Nanobody binding to a transcriptional repressor from Tissierellia bacterium

The target was a transcriptional repressor from Tissierellia bacterium, possibly a single domain of it: MDIKKQLTQHGYKLTKPRQLIIDVLQDNHDRLLSVESLYEALDRAIDLSTVYRNLEVLDACGLIYRVQSGDKSLFKLICQTDHHHHLICLQCGSTQVIDYCPLPELGQIARQHDFEVAAHTLEVFGYCRDCRTRP

The starting nanobody, numbered sequentially along its chain, was: QVQLQESGGGLVQPGGSLRLSCAASGSISDRVLVGWYRQAPGKQREPVAISISGDRIHYAEPVKGRFTISRDNAQNKVYLQMNSLKPEDTAVYYCWLDNLDTESTSWGQGTQVTVSS

Co-folded model of the target and the binder:
């Protein structure tokens, strides 16, 4: 996925604050980040409202996942290579790629309902090995 | 460029309440982030509450549970209800608005809130 191309297609530019946010998300491609973790990873160099604004832009452009966990929104860049599915830890945000795609089965179900599949997701949420002892 | 005008500031005793209002000259929609910042003497301006598209709200930790942001898109107004006020809440409070489509930010002139016995 070409990040600059996706931004341009939605009427946005790749600004410096936006690139810095993308860089942090790329550096942490193996986990979900909260807004607070992202803000601290940026060394608080970008105003918090600007971080929120840019996350809304990236989400609208289909460049990030957003997952709601309680009162927190968690974020991750969408993979630029193959379409992948993930096991996602709700406590620490770690992610693991799984080698399973349900699209063949979903395609069959959709045809039974005269429905055209345009997109799908499969994410499995739980607790990783380190977080499983949570009370 | 949207113009913003705050009102509702003043002097209040610790434990008291104030409601700030911000009138916007243009449309407020789900494509607009709105919120409140504050600046205490000698400190950097800091976020207080941010209303994000789709009913998501962020509060700074020191005000969580005491302050409530709301907006009235039909009247183009943003509110900040401040309860259980403490002396450390003393600051100039700024309304702000960020338009996601134009990527522009607007700030109000500020309203003084003073919490003192």
């Amino acid at each position: 996925m070409d990040i600059k191309k996706q931004l341009t297609q939605h009427g946005y530019k790749l600004t410096k604050p936006r690139q810095l946010i993308i860089d942090v998300l790329q550096d942490n491609h193996d986990r979900l980040l909260s807004v607070e973790s992202l803000y601290e990873a940026l060394d608080r160099a970008i105003d918090l409202s600007t971080v929120y604004r840019n996350l809304e832009v990236l989400d609208a452009c289909g460049l990030i996942y957003r997952v709601q966990s309680g009162d927190k929104s968690l974020f991750k860049l969408i993979c630029q290579t193959d379409h992948h599915h993930h096991l996602i830890c709700l406590q620490c945000g770690s992610t693991q790629v799984i080698d399973y795609c349900p699209l063949p089965e979903l395609g069959q179900i959709a045809r039974q309902h005269d429905f055209e599949v345009a997109a799908h997701t499969l994410e499995v949420f739980g607790y990783c090995r380190d977080c499983r002892t949570r009370p | 460029q949207v113009q913003l005008q705050e009102s509702g500031g003043g002097l209040v005793q610790p434990g008291g309440s104030l409601r700030l209002s911000c009138a916007a000259s243009g449309s407020i929609s789900d494509r607009v982030l709105v919120g409140w910042y504050r600046q205490a003497p000698g400190k950097q301006r800091e976020p207080v509450a941010i209303s994000i598209s789709g009913d998501r709200i962020h509060y700074a930790e020191p005000v969580k549970g005491r302050f409530t942001i709301s907006r009235d898109n039909a009247q183009n107004k943003v509110y900040l209800q401040m309860n259980s006020l403490k002396p450390e809440d003393t600051a100039v409070y700024y309304c702000w608005l960020d338009n996601l489509d134009t990527e522009s930010t607007s700030w109000g002139q500020g309203t003084q809130v003073t919490v003192s016995s």

Nothing was measured in the laboratory; all structures and effects on binding were predicted by a model.

Mutant 1. The change Thr105Lys was made in CDR3 of the binder, where the threonine had no steady contact with the target. It was predicted to give a tighter binder than the starting design. The lysine formed a salt bridge with target Asp47, in a loop, and a hydrogen bond to Thr50, in the adjoining helix. Its length and positive charge probably let it engage groups that threonine could not. This mutant became the best design so far.

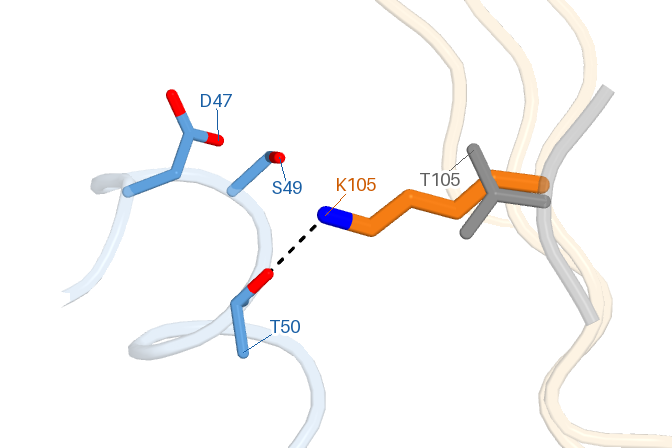
Thr105Lys with target Asp47, Ser49 and Thr50; in the close-ups the old side chain is gray, the new one orange and the target's residues blue. The close-ups each come from a single predicted structure, whose polar contacts are dashed; the text counts only contacts that most of the models share.

Mutant 2. Ile52Pro replaced a CDR2 residue that lay against target Tyr52 and Glu56. Relative to the best design so far, the computed affinity was neither clearly raised nor lowered. Proline kept only the contact with Tyr52. Elsewhere, binder Leu33 and Ser53 picked up target Glu56 and binder Arg56 touched target Gln68, while binder Lys105 lost its hydrogen bond to target Thr50. These gains and losses may have cancelled, and Ile52 was retained.

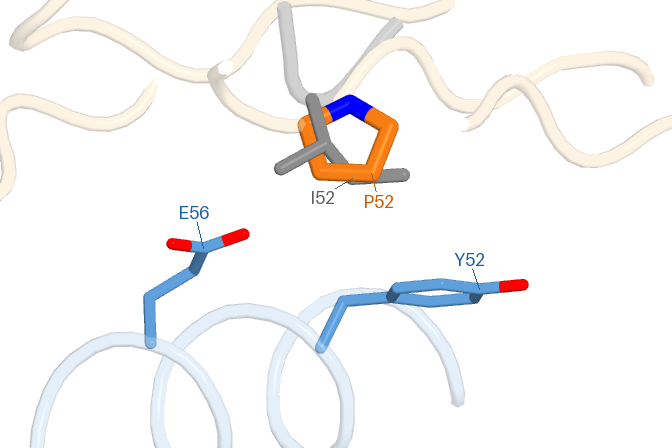
Ile52Pro with target Tyr52 and Glu56.

Mutant 3. Arg56Asn altered a CDR2 residue that formed a salt bridge with target Glu56 but also sat near the like charge of target Arg66. The predicted outcome was a loss of affinity. The model could not place this mutant on the target with confidence, so its contacts were unknown. The salt bridge, which a short neutral amide cannot make, was presumably worth more than any relief from repulsion. The arginine stayed.

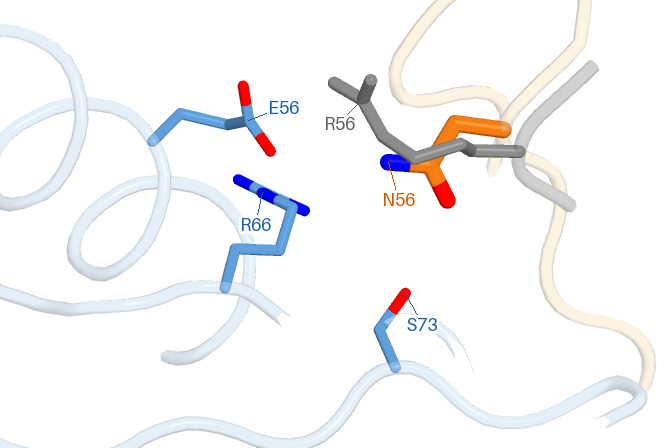
Arg56Asn with target Glu56, Arg66 and Ser73.

Mutant 4. Lys105Val exchanged the CDR3 lysine that bonded to target Asp47 and Thr50. According to the model, the change likely diminished binding. Valine made no lasting contact, and a hydrogen bond gained between binder Arg31 and target Tyr12 evidently did not compensate. A short hydrocarbon side chain had little to offer this polar patch, and the lysine was kept.

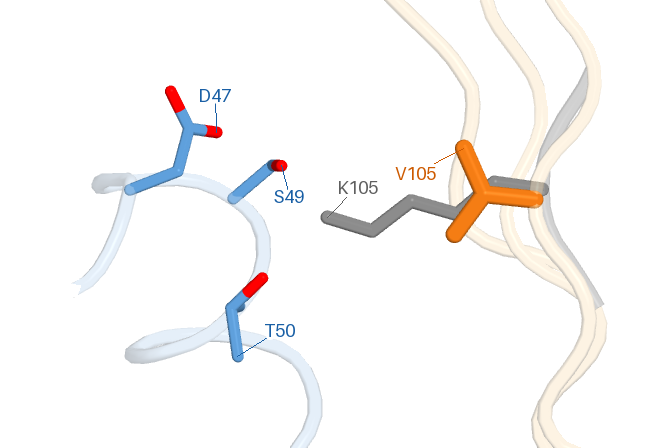
Lys105Val with target Asp47, Ser49 and Thr50.

Mutant 5. Asp98Gln changed a CDR3 residue that rested against the helical Arg53 of the target and formed a salt bridge with it. The mutant was predicted to be a much looser binder than the best design so far. No reliable binding arrangement emerged. Glutamine is both neutral and longer than aspartate, and either difference could have disrupted the pairing with the arginine. The change was dropped.

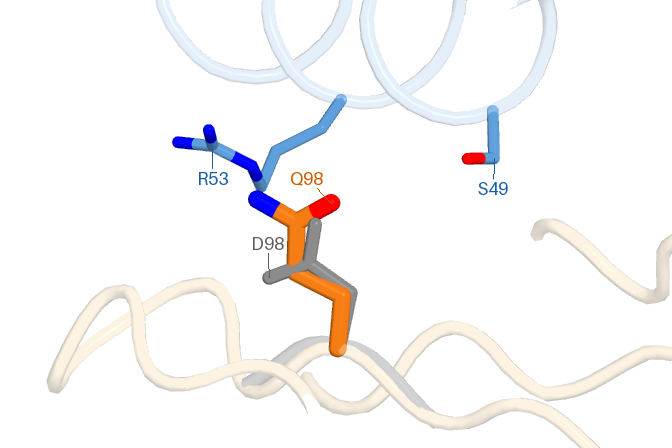
Asp98Gln, laid onto the pose of the earlier design, with target Ser49 and Arg53.

Mutant 6. Asp98Leu put a hydrophobic side chain in place of the same partner of target Arg53. The computed affinity fell far below that of the best design so far, and the position of the binder was again uncertain. Leucine branches at the same carbon as aspartate but can form neither a salt bridge nor side-chain hydrogen bonds, which suggested that similar shape was insufficient. Asp98 remained.

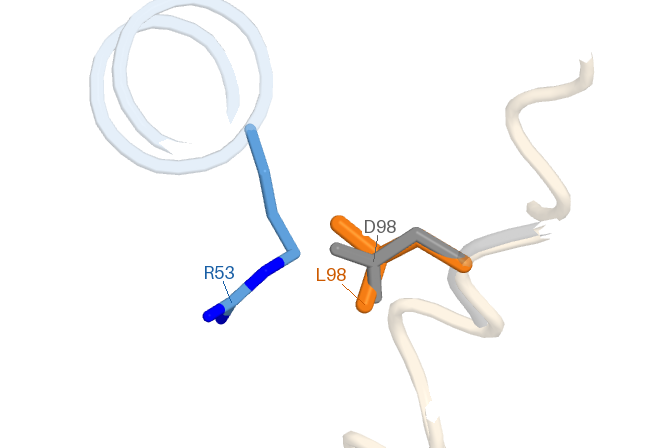
Asp98Leu, laid onto the pose of the earlier design, with target Arg53.

Mutant 7. Leu33Phe was made in CDR1, where the leucine nestled against Tyr52 and Arg53 on the target helix. A large loss of affinity was predicted. The model settled on no trustworthy complex, so the cause could only be inferred: a broad, rigid ring may not have fitted the space that leucine occupied. The leucine was kept.

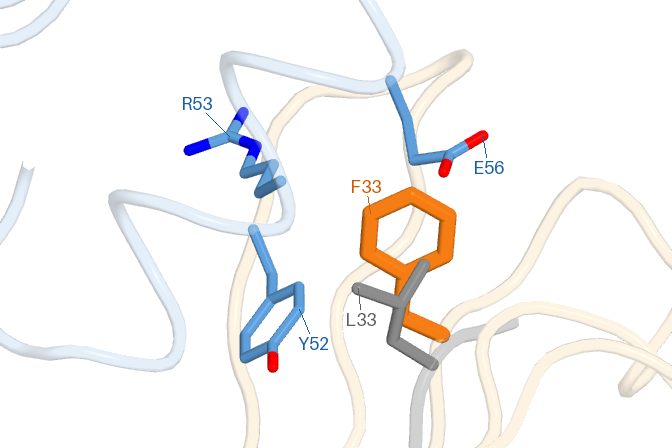
Leu33Phe with target Tyr52, Arg53 and Glu56.

Mutant 8. Leu100Met replaced a CDR3 residue that, in the best design so far, leaned on target Glu56. The model indicated that the change likely enhanced binding. Methionine kept that contact, extended to target Val57 and made a backbone hydrogen bond to target Tyr12, to which binder Arg31 also bonded. The flexible, unbranched chain probably reached farther along the helix and let the loop settle beside the tyrosine. This mutant became the best design so far.

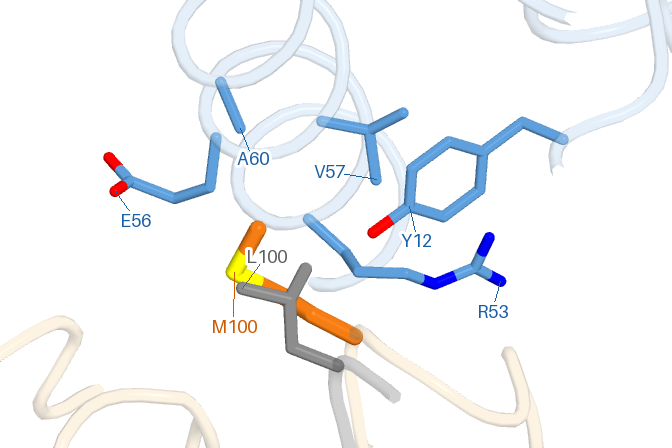
Leu100Met with target Tyr12, Arg53, Glu56, Val57 and Ala60.

Mutant 9. Ser53Thr added a methyl group to a CDR2 residue that had no persistent contact with the target. The predicted binding was about as tight as that of the best design so far. Threonine made a hydrogen bond to target Glu56, but such a bond may gain little when it merely replaces bonds to water. The change was not carried forward.

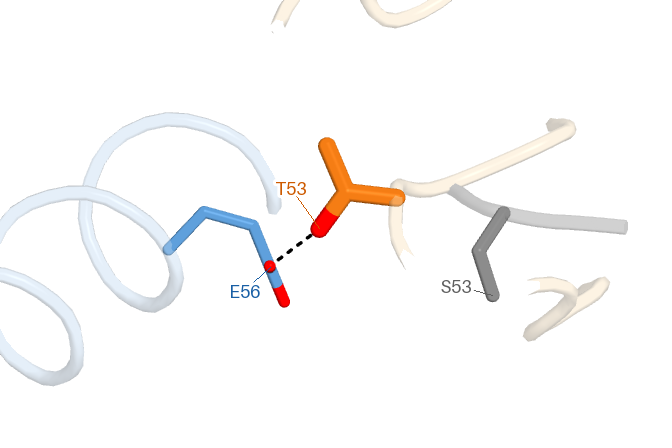
Ser53Thr with target Glu56.

Mutant 10. Asp98Glu lengthened by one methylene group the CDR3 side chain that paired with target Arg53. Relative to the best design so far, the computed affinity was greatly lowered, and no dependable pose was found. Since the negative charge had been preserved, charge alone could not account for the preference. Taken with the glutamine and leucine mutants, this implied a need for a carboxylate at the reach of aspartate, which was retained.

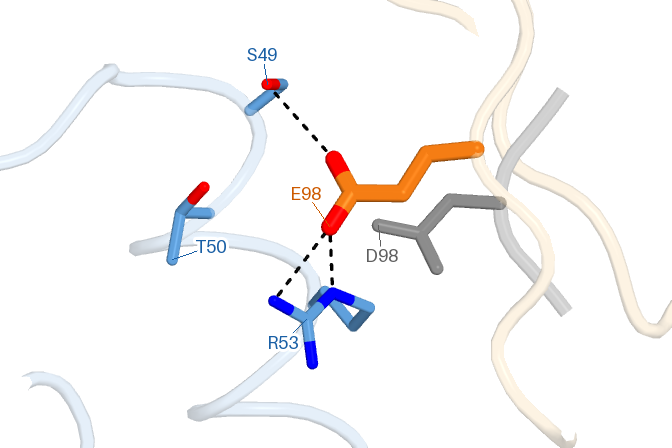
Asp98Glu with target Ser49, Thr50 and Arg53.

Mutant 11. Trp96Phe substituted a smaller aromatic ring at the base of CDR3, where the tryptophan lay against target Ser49. The predicted outcome was a gain of affinity. Phenylalanine touched the same serine, so the contacts did not explain the gain, although a smaller ring might have been easier to accommodate. This mutant became the best design so far.

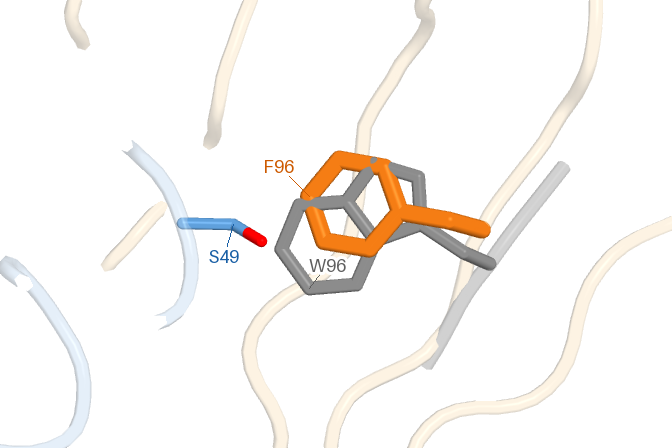
Trp96Phe with target Ser49.

Mutant 12. Lys105Asn replaced the CDR3 lysine, which by then had hydrogen bonds to target Ser49 and Thr50 as well as its salt bridge with Asp47. In the model, the change greatly diminished binding. Asparagine, like threonine and valine before it, held no stable contact. Polarity was apparently no substitute for a long side chain ending in a positive charge, and Lys105 stayed.

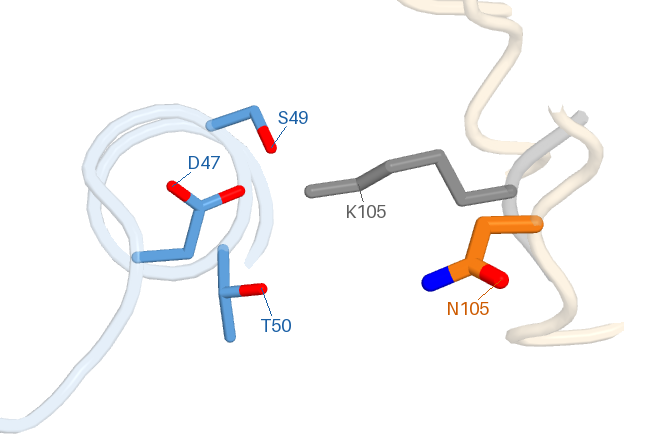
Lys105Asn with target Asp47, Ser49 and Thr50.

Mutant 13. Ser53Thr was tried again, now in the design carrying Phe96, where the CDR2 serine still had no steady partner on the target. It was predicted to make the binder neither appreciably tighter nor looser. The hydrogen bond to target Glu56 reappeared, so in both backgrounds an added contact brought no evident benefit. The serine was kept.

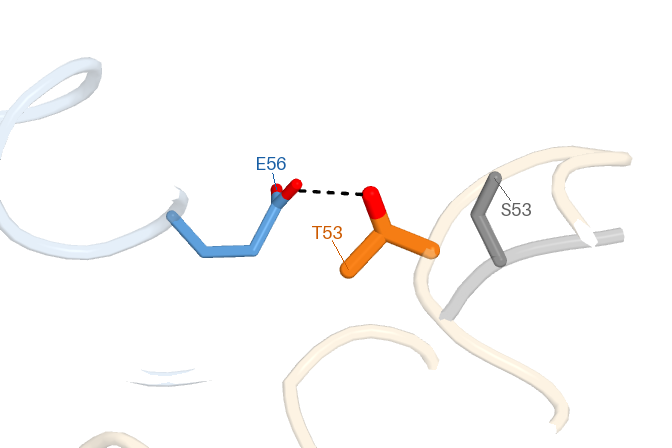
Ser53Thr in the Phe96 background, with target Glu56.

Mutant 14. Asn99Ser shortened a CDR3 residue that only grazed target Arg53. Relative to the best design so far, the computed affinity was raised. Serine was just as marginal to the interface, and the contacts offered no explanation. A small polar residue may have suited the conformation of the loop between binder Asp98 and Met100. This mutant became the best design so far.

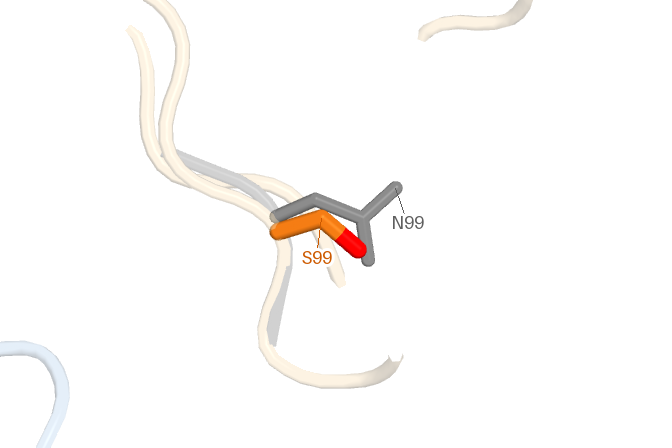
Asn99Ser, with no target residue close enough to be drawn.

Mutant 15. Ile50Val removed one carbon from a CDR2 side chain that fitted against target Leu48, Ser49 and Tyr52. The predicted outcome was a large loss of affinity. Valine maintained none of the three contacts. Nonpolar packing depends on close approach, and the shorter side chain probably left a gap over this largely hydrophobic patch. Ile50 was retained.

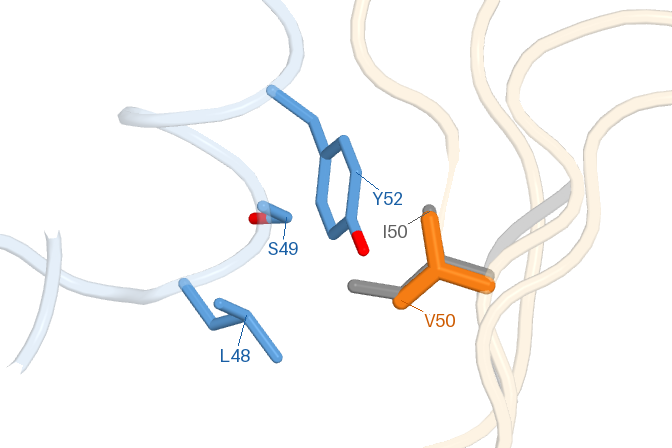
Ile50Val with target Leu48, Ser49 and Tyr52.

Mutant 16. Leu33Met put an unbranched side chain in place of the CDR1 leucine that met target Tyr52 and Arg53. The model suggested that binding was likely diminished. Methionine kept both contacts and added target Ser49, so the contacts alone did not account for the decline. It may have filled the space less snugly, or paid more for the ordering of its flexible chain. The change was discarded.

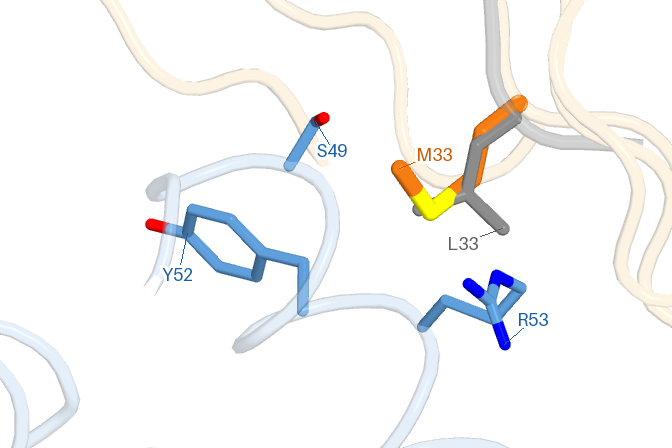
Leu33Met with target Ser49, Tyr52 and Arg53.

Mutant 17. Ser99Ile introduced a bulkier, hydrophobic residue at the CDR3 position that scarcely brushed target Arg53. It was predicted to give a looser binder than the best design so far. Isoleucine remained at the fringe, and again the contacts gave no reason. The preference for serine over both asparagine and isoleucine was consistent with a loop that favored a small residue. Ser99 stayed.

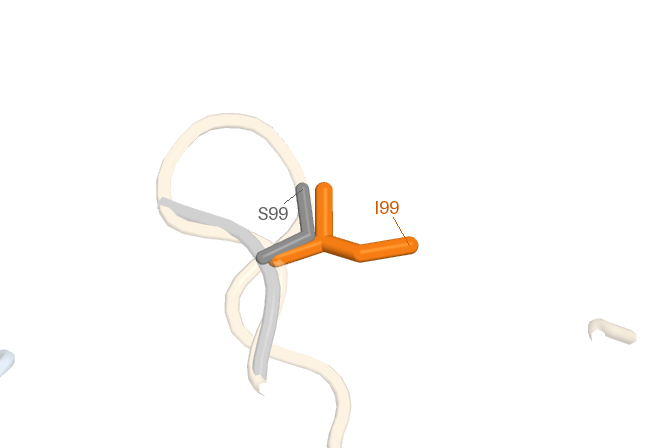
Ser99Ile, with no target residue close enough to be drawn.

Mutant 18. Leu33Val shortened the CDR1 side chain that sat against target Tyr52 and Arg53. The computed affinity was lower than that of the best design so far. Valine touched only Arg53, and binder Glu103 no longer packed against that arginine. With phenylalanine and methionine also disfavored, the site appeared to select for both the size and the shape of leucine, which was kept.

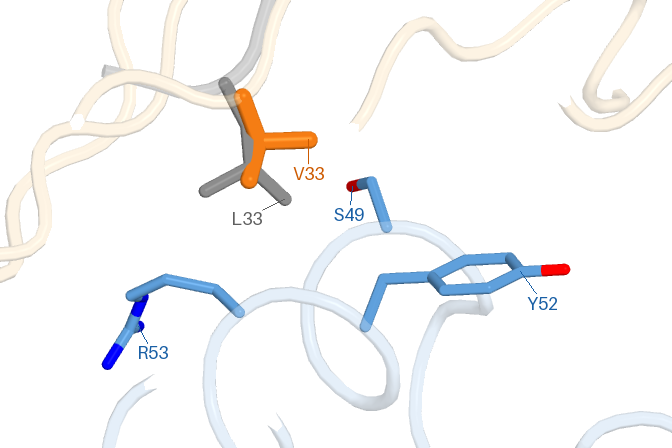
Leu33Val with target Ser49, Tyr52 and Arg53.

The best design overall was mutant 14, which carried Trp96Phe/Asn99Ser/Leu100Met/Thr105Lys, all in CDR3. It was predicted to bind far better than the starting nanobody, and its interface was modelled with confidence.

Its sequence was: QVQLQESGGGLVQPGGSLRLSCAASGSISDRVLVGWYRQAPGKQREPVAISISGDRIHYAEPVKGRFTISRDNAQNKVYLQMNSLKPEDTAVYYCFLDSMDTESKSWGQGTQVTVSS

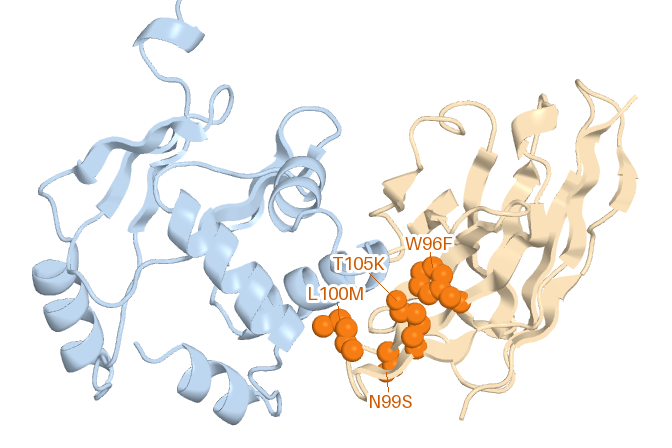
The whole final complex, with the target pale blue, the binder pale orange and the side chains that differ from the start as orange spheres.

The predictions favored a binder that combined close packing with well-placed charges along the target helix running from Leu48 to Ala60. Packing came from binder Ile50 over target Leu48, Ser49 and Tyr52, from binder Leu33 against target Tyr52 and Arg53, and from binder Phe96 on target Ser49. Methionine was preferred to leucine at binder position 100, where it reached target Val57. The favored charges were a short acid at binder position 98 for target Arg53, a lysine at 105 for target Asp47, and an arginine at 56 for target Glu56. Binder Arg31, Tyr37, Pro47, His58 and Glu103 also contacted the target, the last forming salt bridges with its Arg18 and Arg53, but none was varied.

On the binder, the predictions argued against replacing Asp98, even with glutamate, against short neutral residues at 56 or 105, against shortening Ile50, and against larger, smaller or more flexible substitutes for Leu33. Position 99 did best with a small serine, while proline at 52 and threonine at 53 made little difference. What the model favored was a matched length, shape and charge at each key position, and an extra contact did not by itself improve predicted binding.